# Tuning an antibody Fv against an OmpA-like domain

The target is a bacterial OmpA-like domain-containing protein: MVIKEKIPEANIVLAGHTDSSGTEKYNDNLSLLRAKAVESYLKDKRGMPPDRIIVKGYGENAPIATNETKEGQARNRRVELLAAGKEGPAERLTP

The starting Fv, numbered sequentially along each chain, is: VH: QVQLVQSGAELKKPGSSVKVSCKASGYTITAFNVNWVKQAPGQGLEWIGRILPLKGRTHYNQDFKDKATLTVDKSTNTAYMELSSLRSEDTAVYYCARAGNLYLVDWGQGTLVTVSS VL: DIQMTQSPSTLSASVGDRVTITCKASENLLYNLSWYQQKPGKAPKLLIYGVSNLQTGVPSRFSGSGSGTDFTLTISSLQPDDFATYYCGQADNYPDTFGQGTKVEVK

Co-folded model of the target and the binder:
């Protein structure tokens, strides 16, 4: 995981995503759990304040690649780390 | 080049239905969500819903749940929106748009549907 | 449903002006706030996604900022091509919603 140390005062959004395998309900939960795992890593290993991290699961609803190939599915299985309300790169995270 | 080409303008009577097509080129329509947006004359944008074409799952704005039906034909690479029980307030330009993530990246040119007696 | 309220509804400006348009959400948003530009008779065009990220091909004079409920689109030096209507849109909470639009017109 890569977090840019130059954005210390911005809220961090962790957006979890899945591919389209499984049910929508299963993927909604999985995407949230995936984002929470990254949150726990940030809190435990990197000392991030808990009140600056916001997690959300998007399930299978926001694909960035086709779900028709294993390569596209792998790209969709992701956690995005975003600095809310600031200019900054969105980074793809794979726990 | 991603391109969405919509069917032509429609003049309809109240109580009838219309089916607007949105043909995709430059990508396979099952790869990304297709969204539909209404713009009444002189008005802003109103989200109708989206279809996740691989499974055909749909999400509708509650205001359009009994008005619009979204489908995809994979064999022709085309998305469709059917509007039923047309009324004068359904007169609008209707857009289809491809989402990347949840953002509407590529838009069709719009289809004017006019409902008059 | 999240209401998106833009200010102003209409803005008169001259080429070279700094233009600021605001968008207020009725509930906190996380990051799925976008800005669209629309010219008469044309489809909307994505300018900004994720609050502050420029879409490919959009001039660097456009910028987005904000958090929570308050968001801003800024045009640092208005150009003739920028006279248009601007919409904010959110996709953080179903159903997706748009602001009512801000028309930027010649002073």
């Amino acid at each position: 995981m890569v977090i840019k140390e130059k954005i210390p005062e911005a809220n961090i959004v962790l957006a979890g995503h899945t591919d389209s395998s499984g049910t929508e309900k299963y993927n909604d939960n999985l995407s949230l759990l995936r984002a929470k795992a990254v949150e726990s890593y940030l809190k435990d290993k990197r000392g991030m304040p808990p009140d600056r991290i916001i997690v959300k699961g998007y399930g299978e609803n926001a694909p960035i690649a086709t779900n028709e190939t294993k390569e596209g599915q792998a790209r969709n299985r992701r956690v995005e780390l975003l600095a809310a309300g600031k200019e900054g790169p969105a980074e793809r995270l794979t726990p | 080049q991603v391109q969405l080409v919509q069917s032509g303008a429609e003049l309809k009577k109240p109580g009838s239905s219309v089916k607007v097509s949105c043909k995709a080129s430059g990508y396979t329509i099952t790869a990304f969500n297709v969204n539909w947006v209404k713009q009444a004359p002189g008005q802003g944008l109103e989200w109708i819903g989206r279809i996740l074409p691989l499974k055909g799952r749909t999400h509708y704005n509650q205001d359009f749940k009994d008005k619009a039906t979204l489908t995809v034909d994979k064999s022709t690479n085309t998305a469709y929106m059917e509007l039923s029980s047309l009324r004068s307030e359904d007169t609008a330009v209707y857009y289809c748009a491809r989402a990347g993530n949840l953002y509407l990246v590529d838009w069709g040119q719009g289809t004017l549907v006019t409902v008059s007696s | 449903d999240i209401q998106m309220t833009q200010s102003p509804s209409t803005l008169s400006a001259s080429v070279g002006d700094r233009v600021t348009i605001t968008c207020k959400a009725s509930e906190n948003l996380l990051y799925n706030l976008s800005w669209y530009q629309q010219k008469p008779g044309k489809a909307p065009k994505l300018l900004i996604y994720g609050v502050s990220n420029l879409q490919t091909g959009v001039p660097s004079r456009f910028s987005g900022s904000g958090s929570g409920t308050d968001f801003t689109l800024t045009i640092s030096s208005l150009q003739p091509d920028d006279f248009a209507t601007y919409y904010c849109g959110q996709a953080d909470n179903y159903p997706d919603t748009f602001g009512q639009g801000t028309k930027v017109e010649v002073k």

Nothing here is measured; every structure and every effect on binding is a computed prediction.

## Round 1

The binder bearing heavy-chain L102->W + light-chain Y31->W is predicted to engage the target less tightly than the starting design, which remains the current lead. Heavy-chain L102 in CDR-H3 rests against target Y58 and A62. Light-chain Y31 in CDR-L1 covers target V13, A15, Y58 and L82 and hydrogen-bonds to E80. The variant cannot be placed reliably, so crowding by the tryptophans is only a guess.

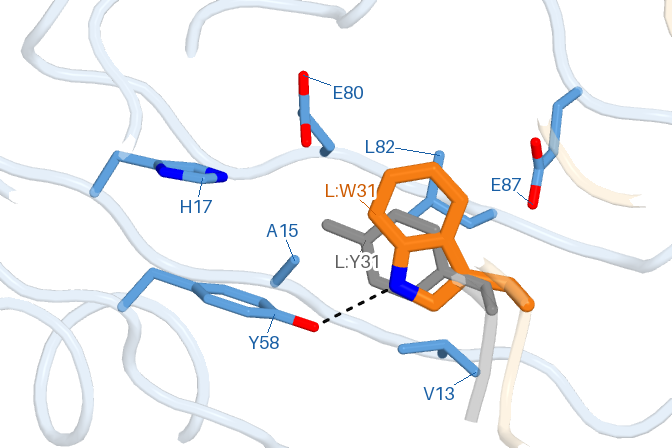
Light-chain Y31->W near target V13, Y58, E80 and L82, with the old side chain gray, the new one orange and target residues blue. Only one of the repeated predictions is pictured each time, with dashes for its possible hydrogen bonds; the description keeps to bonds found in a majority of the models.

## Round 2

The heavy-chain L52->Y + G100->V variant is predicted to bind far better and becomes the current lead. In CDR-H2, Y52 lies against target N61, as the leucine did. In CDR-H3, glycine only grazed target P63, whereas V100 meets target I64. That hydrophobic pairing plausibly helps, though the two changes share the credit.

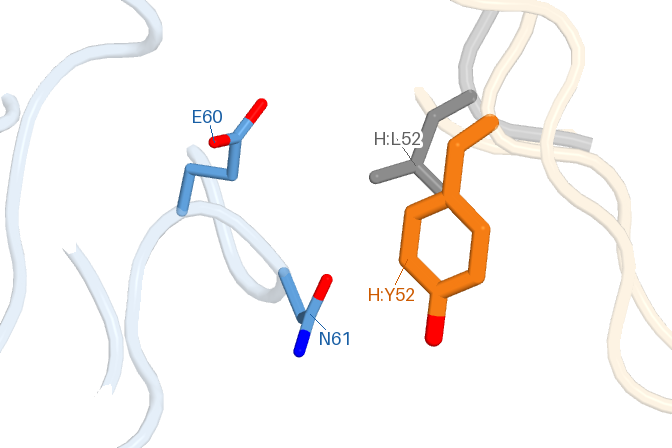
Heavy-chain L52->Y beside target E60 and N61.

## Round 3

Against the current lead, heavy-chain N33->F + N101->S + L102->F wins on predicted affinity and takes over. F33 in CDR-H1 trades a hydrogen bond to the target N61 backbone for packing against N61 and P63. S101 keeps the backbone bond to target P63 but gives up I64 and E80. F102 adds target N61 to its Y58 and A62 contacts, and heavy-chain Y52 now hydrogen-bonds to target N67. Broad aromatic faces seem to suit this loop.

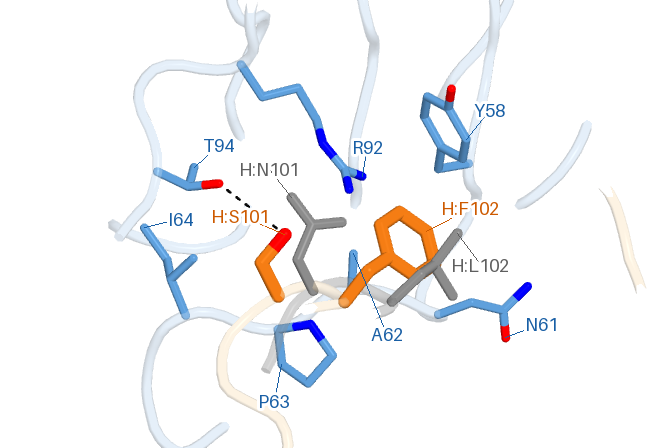
Heavy-chain N101->S + L102->F with target Y58 and N61 through I64.

## Round 4

For heavy-chain Y52->L + S101->N + F102->L, affinity is estimated to be lower than the current lead's. All three restore starting residues. N101 recovers target I64 and E80, but L52 loses the bond to target N67 and L102 loses target N61. The recovered contacts apparently cannot make up for removing both rings.

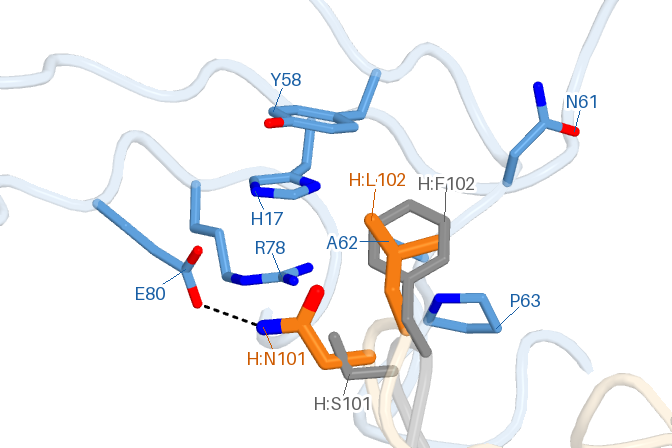
Heavy-chain S101->N + F102->L near target Y58, N61, P63 and E80.

## Round 5

With light-chain Y31->V, the binder is expected to engage the target about as tightly as the current lead, which stays. Valine keeps target V13 and L82 while giving up A15 and Y58. A modest hydrophobic side chain seems sufficient on this patch.

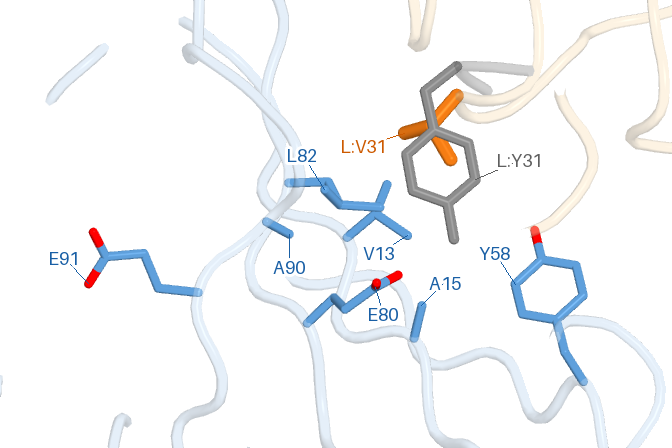
Light-chain Y31->V among target V13, A15, Y58 and L82.

## Round 6

The heavy-chain A31->P + light-chain L30->R + light-chain Y49->N variant is predicted to bind worse. Heavy-chain P31 still meets target T66, and light-chain framework position 49 has no stable contact either way. Light-chain R30 retains the leucine's contacts with target V13, I54 and K56, but brings positive charge near that lysine. Repulsion is a reasonable suspect, though it isn't isolated.

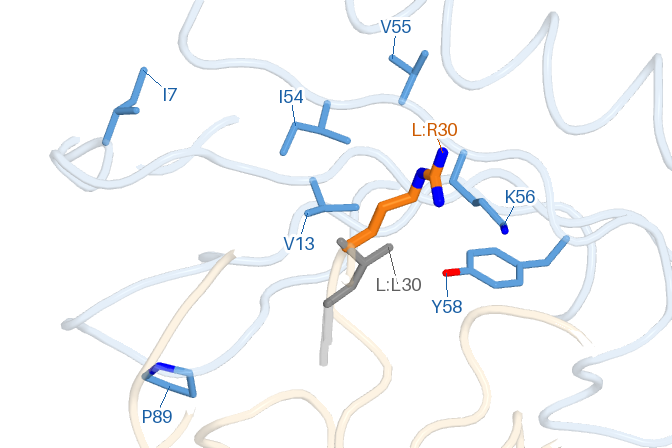
Light-chain L30->R beside target V13, I54 and K56.

## Round 7

Heavy-chain Y52->L + F102->H loses to the current lead on computed affinity, and the pose moves. L52 forfeits the hydrogen bond to target N67 and only brushes E60. The smaller, more polar H102 holds target Y58 and A62 but not N61. Either loss could matter.

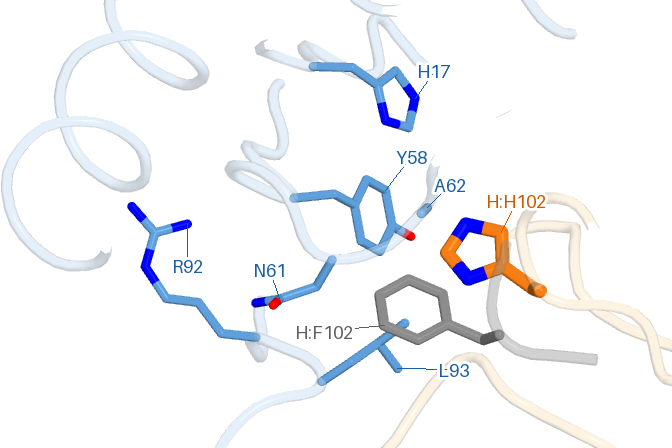
Heavy-chain F102->H near target Y58, N61 and A62.

## Round 8

Affinity with heavy-chain L54->E + K55->R, both in CDR-H2, is estimated to fall below the current lead's. R55 preserves the lysine's salt bridge to target E60 and its bonds to the S20 and G22 backbone. E54 stops packing against target E68 and hydrogen-bonds to S20 instead. An acid may be unwelcome so near the target's glutamates.

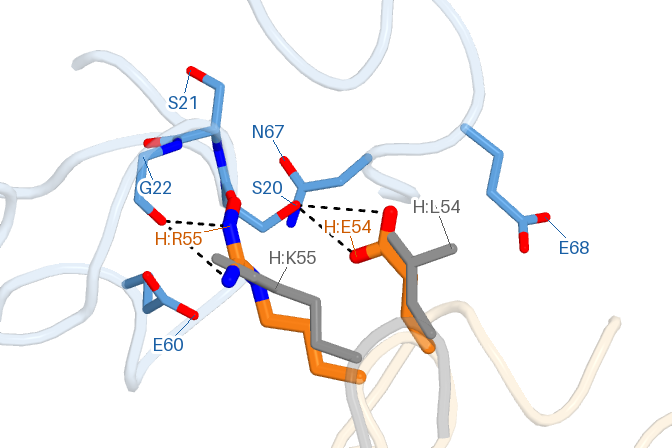
Heavy-chain L54->E + K55->R with target S20, G22, E60 and E68.

## Round 9

The binder carrying heavy-chain Y52->L + light-chain L29->Q is modelled as engaging less tightly than the current lead. The bond from heavy-chain 52 to target N67 disappears again, while light-chain 29 has no lasting contact before or after. The Fv shifts, with light-chain Y31 replacing light-chain L30 on target I54 and K56. Three losing variants now share Y52->L, which suggests the tyrosine matters.

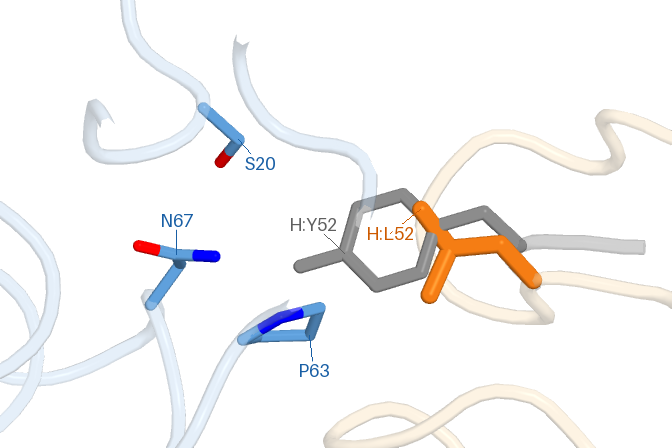
Heavy-chain Y52->L near target S20, P63 and N67.

## Round 10

The light-chain D96->W variant is predicted to bind better and becomes the current lead. Neither residue at this CDR-L3 position makes steady target contact. Elsewhere, heavy-chain R50 gains a hydrogen bond to the target N61 backbone, and light-chain D92 loses its backbone bond to target K56. The benefit is presumably indirect, perhaps through support of neighbouring loops.

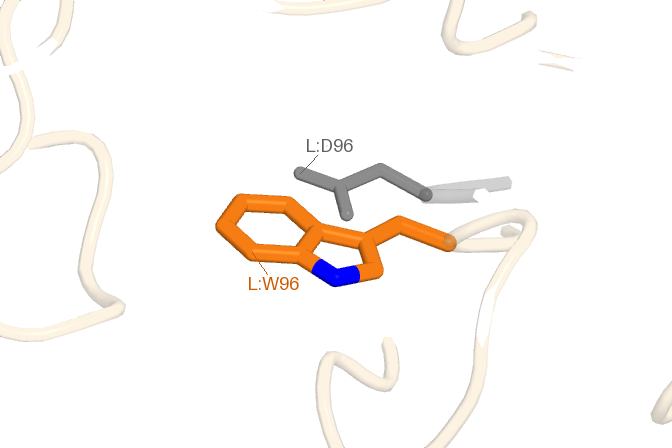
Light-chain D96->W, with no target residue close enough to draw.

## Round 11

Heavy-chain R57->K ties on predicted affinity, so the current lead keeps its arginine. Lysine reproduces the packing and salt bridge with target E24 and the hydrogen bond to N61. Either long, positive side chain appears adequate at this CDR-H2 position.

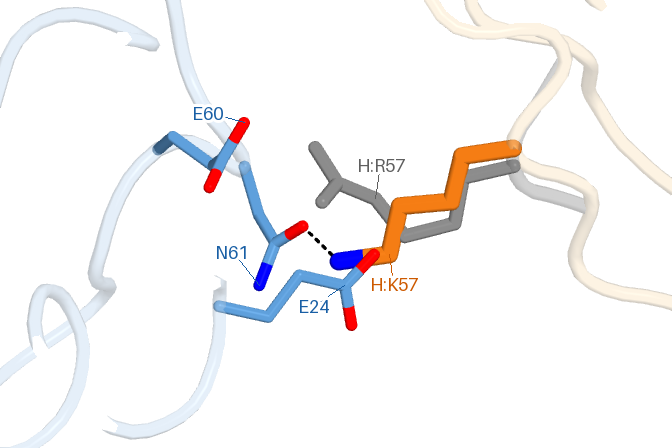
Heavy-chain R57->K with target E24, E60 and N61.

## Round 12

The affinity of heavy-chain F33->I + Y52->R + S101->G is estimated to be far below the current lead's. I33 still touches target N61 and P63, and G101 keeps the backbone bond to P63. R52 swaps target N67 for salt bridges to E24 and E60 and a bond to N61. Meanwhile, heavy-chain R50 loses target N61 and heavy-chain L54 loses target E68. Extra salt bridges are no guarantee of improvement.

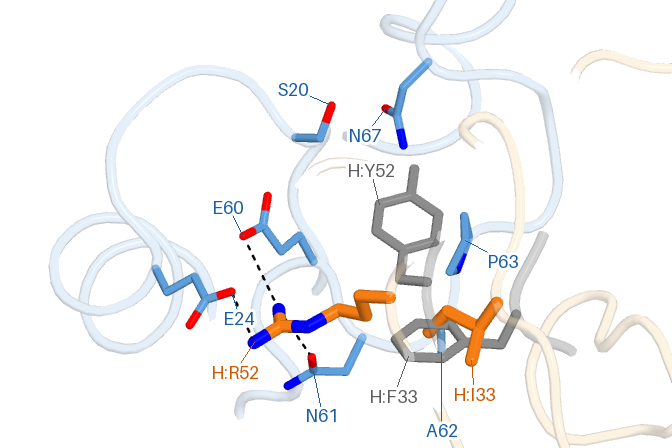
Heavy-chain F33->I + Y52->R near target E24, E60, N61 and P63.

## Round 13

With heavy-chain F33->A + K55->R, the binder is expected to engage far less tightly than the current lead. A33 no longer reaches target N61 or P63. R55 keeps the lysine's contacts and adds target T23 and E24, but the pose moves, and heavy-chain T30 and L54 both lose target E68. The missing ring is the likelier culprit, since K55->R also appears in round 8's milder loss.

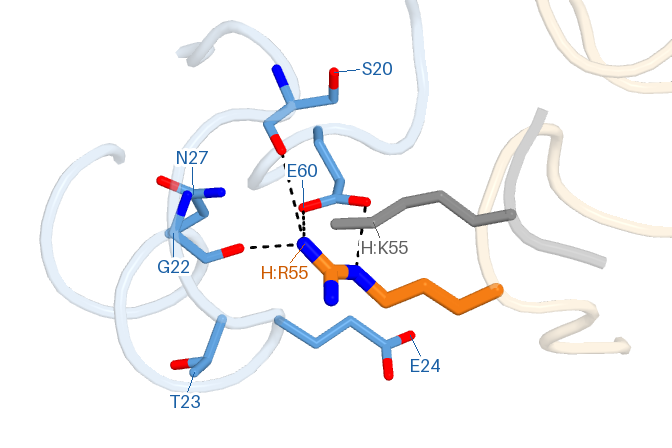
Heavy-chain K55->R among target S20, G22, T23, E24 and E60.

## Round 14

The heavy-chain Y52->R + light-chain G50->H variant is predicted to bind worse. Heavy-chain R52 exchanges target N67 for a salt bridge and backbone bond with E60, and heavy-chain L54 again leaves target E68. In CDR-L2, light-chain H50 merely skims target L82 and A90, which glycine did not reach. Arginine may add little where heavy-chain K55 already pairs with target E60.

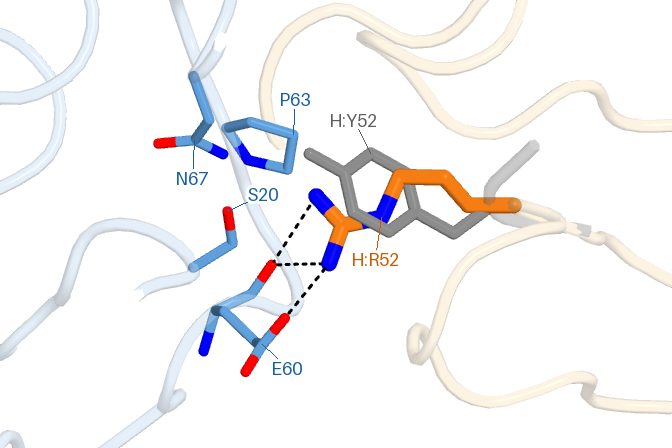
Heavy-chain Y52->R near target E60 and N67.

## Round 15

Against the current lead, heavy-chain T30->Y + F33->I loses heavily on computed affinity. Y30 in CDR-H1 hardly reaches target E68, to which threonine hydrogen-bonded. I33 retains target N61 and P63, but heavy-chain F32 comes off P63. A branched side chain may cover this loop less well than a flat ring, though the lost bond could also contribute.

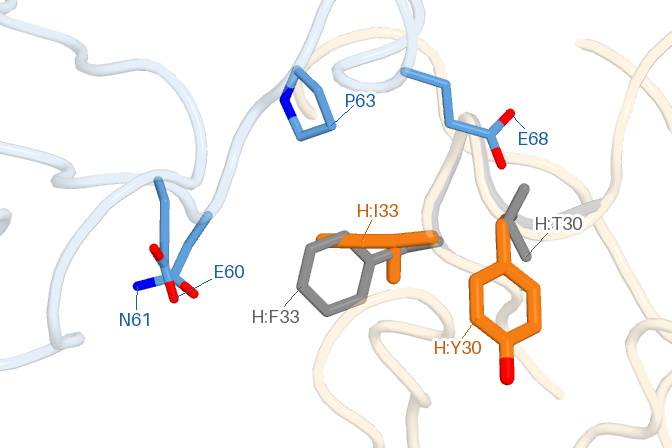
Heavy-chain T30->Y + F33->I with target N61, P63 and E68.

## Round 16

For heavy-chain F33->L + L54->I + S101->G, estimated affinity is much lower than the current lead's. L33 keeps target P63 but not N61, I54 loses its hold on target E68, and G101 retains its backbone bond. Heavy-chain R50 and R57 also lose their bonds to target N61. All four variants replacing F33 do far worse, although none changes it alone.

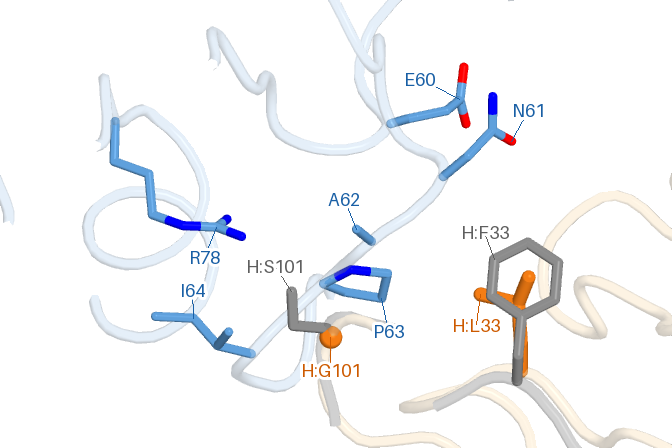
Heavy-chain F33->L + S101->G along target E60 through I64.

## Round 17

The binder bearing heavy-chain A31->L is predicted to engage far less tightly than the current lead. Both side chains sit against target T66, so the contacts don't explain the drop. Proline here was also part of a losing variant, hinting that this CDR-H1 position has little spare room.

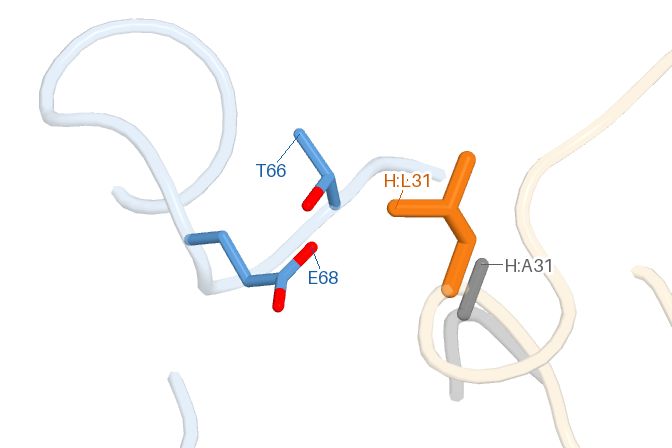
Heavy-chain A31->L beside target T66 and E68.

## Round 18

The light-chain L29->V + D92->E variant is predicted to bind better and becomes the current lead. Position 29 still makes no stable target contact. In CDR-L3, D92 only grazed target Y58, whereas E92 packs against it, hydrogen-bonds to it and forms a salt bridge with target K56. Light-chain Y31 leaves target Y58 and gains A83 and the N11 backbone. Glutamate's longer reach is a plausible explanation, though V29 may contribute.

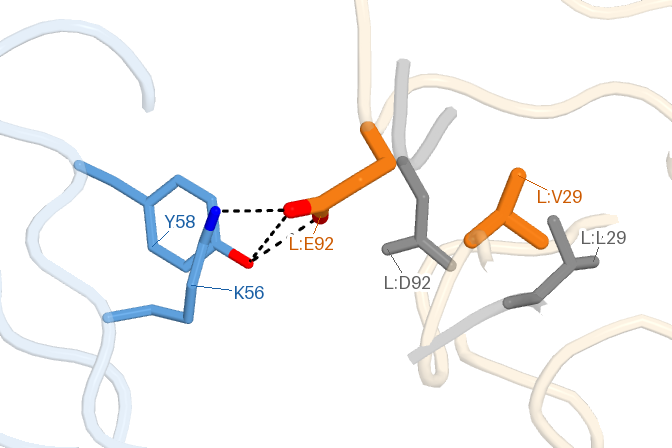
Light-chain L29->V + D92->E with target K56 and Y58.

## The resulting design

The best design overall carries heavy-chain N33->F + L52->Y + G100->V + N101->S + L102->F and light-chain L29->V + D92->E + D96->W. It is predicted to bind far better than the start, with a confidently modelled interface.

Its sequence is: VH: QVQLVQSGAELKKPGSSVKVSCKASGYTITAFFVNWVKQAPGQGLEWIGRIYPLKGRTHYNQDFKDKATLTVDKSTNTAYMELSSLRSEDTAVYYCARAVSFYLVDWGQGTLVTVSS VL: DIQMTQSPSTLSASVGDRVTITCKASENVLYNLSWYQQKPGKAPKLLIYGVSNLQTGVPSRFSGSGSGTDFTLTISSLQPDDFATYYCGQAENYPWTFGQGTKVEVK

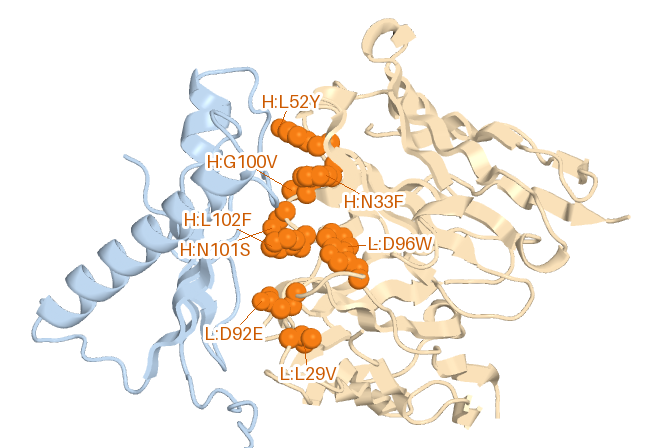
The whole final complex, with the target pale blue, the binder pale orange and side chains that differ from the start as orange spheres.

## What this target wants

The predictions favor covering the target's Y58 to E68 stretch with heavy-chain aromatics: F33 on N61 and P63, F102 on Y58 and A62, and Y52 hydrogen-bonding to N67. Around them, heavy-chain V100 supplies hydrophobic packing on target I64, S101 a backbone bond to P63, and T30 and L54 a hydroxyl and a nonpolar contact for E68.

They also favor matched charges: heavy-chain K55 for target E60, arginine or lysine at heavy-chain 57 for target E24, and light-chain E92 for target K56. Light-chain L30 and either tyrosine or valine at 31 suit the hydrophobic patch around target V13, while light-chain W96 seems to help indirectly.

The clearest thing to avoid is leucine at heavy-chain 31. From combined changes, the predictions also argue against replacing heavy-chain F33 or Y52, and more tentatively against an acid at heavy-chain 54 or a positive charge beside target K56.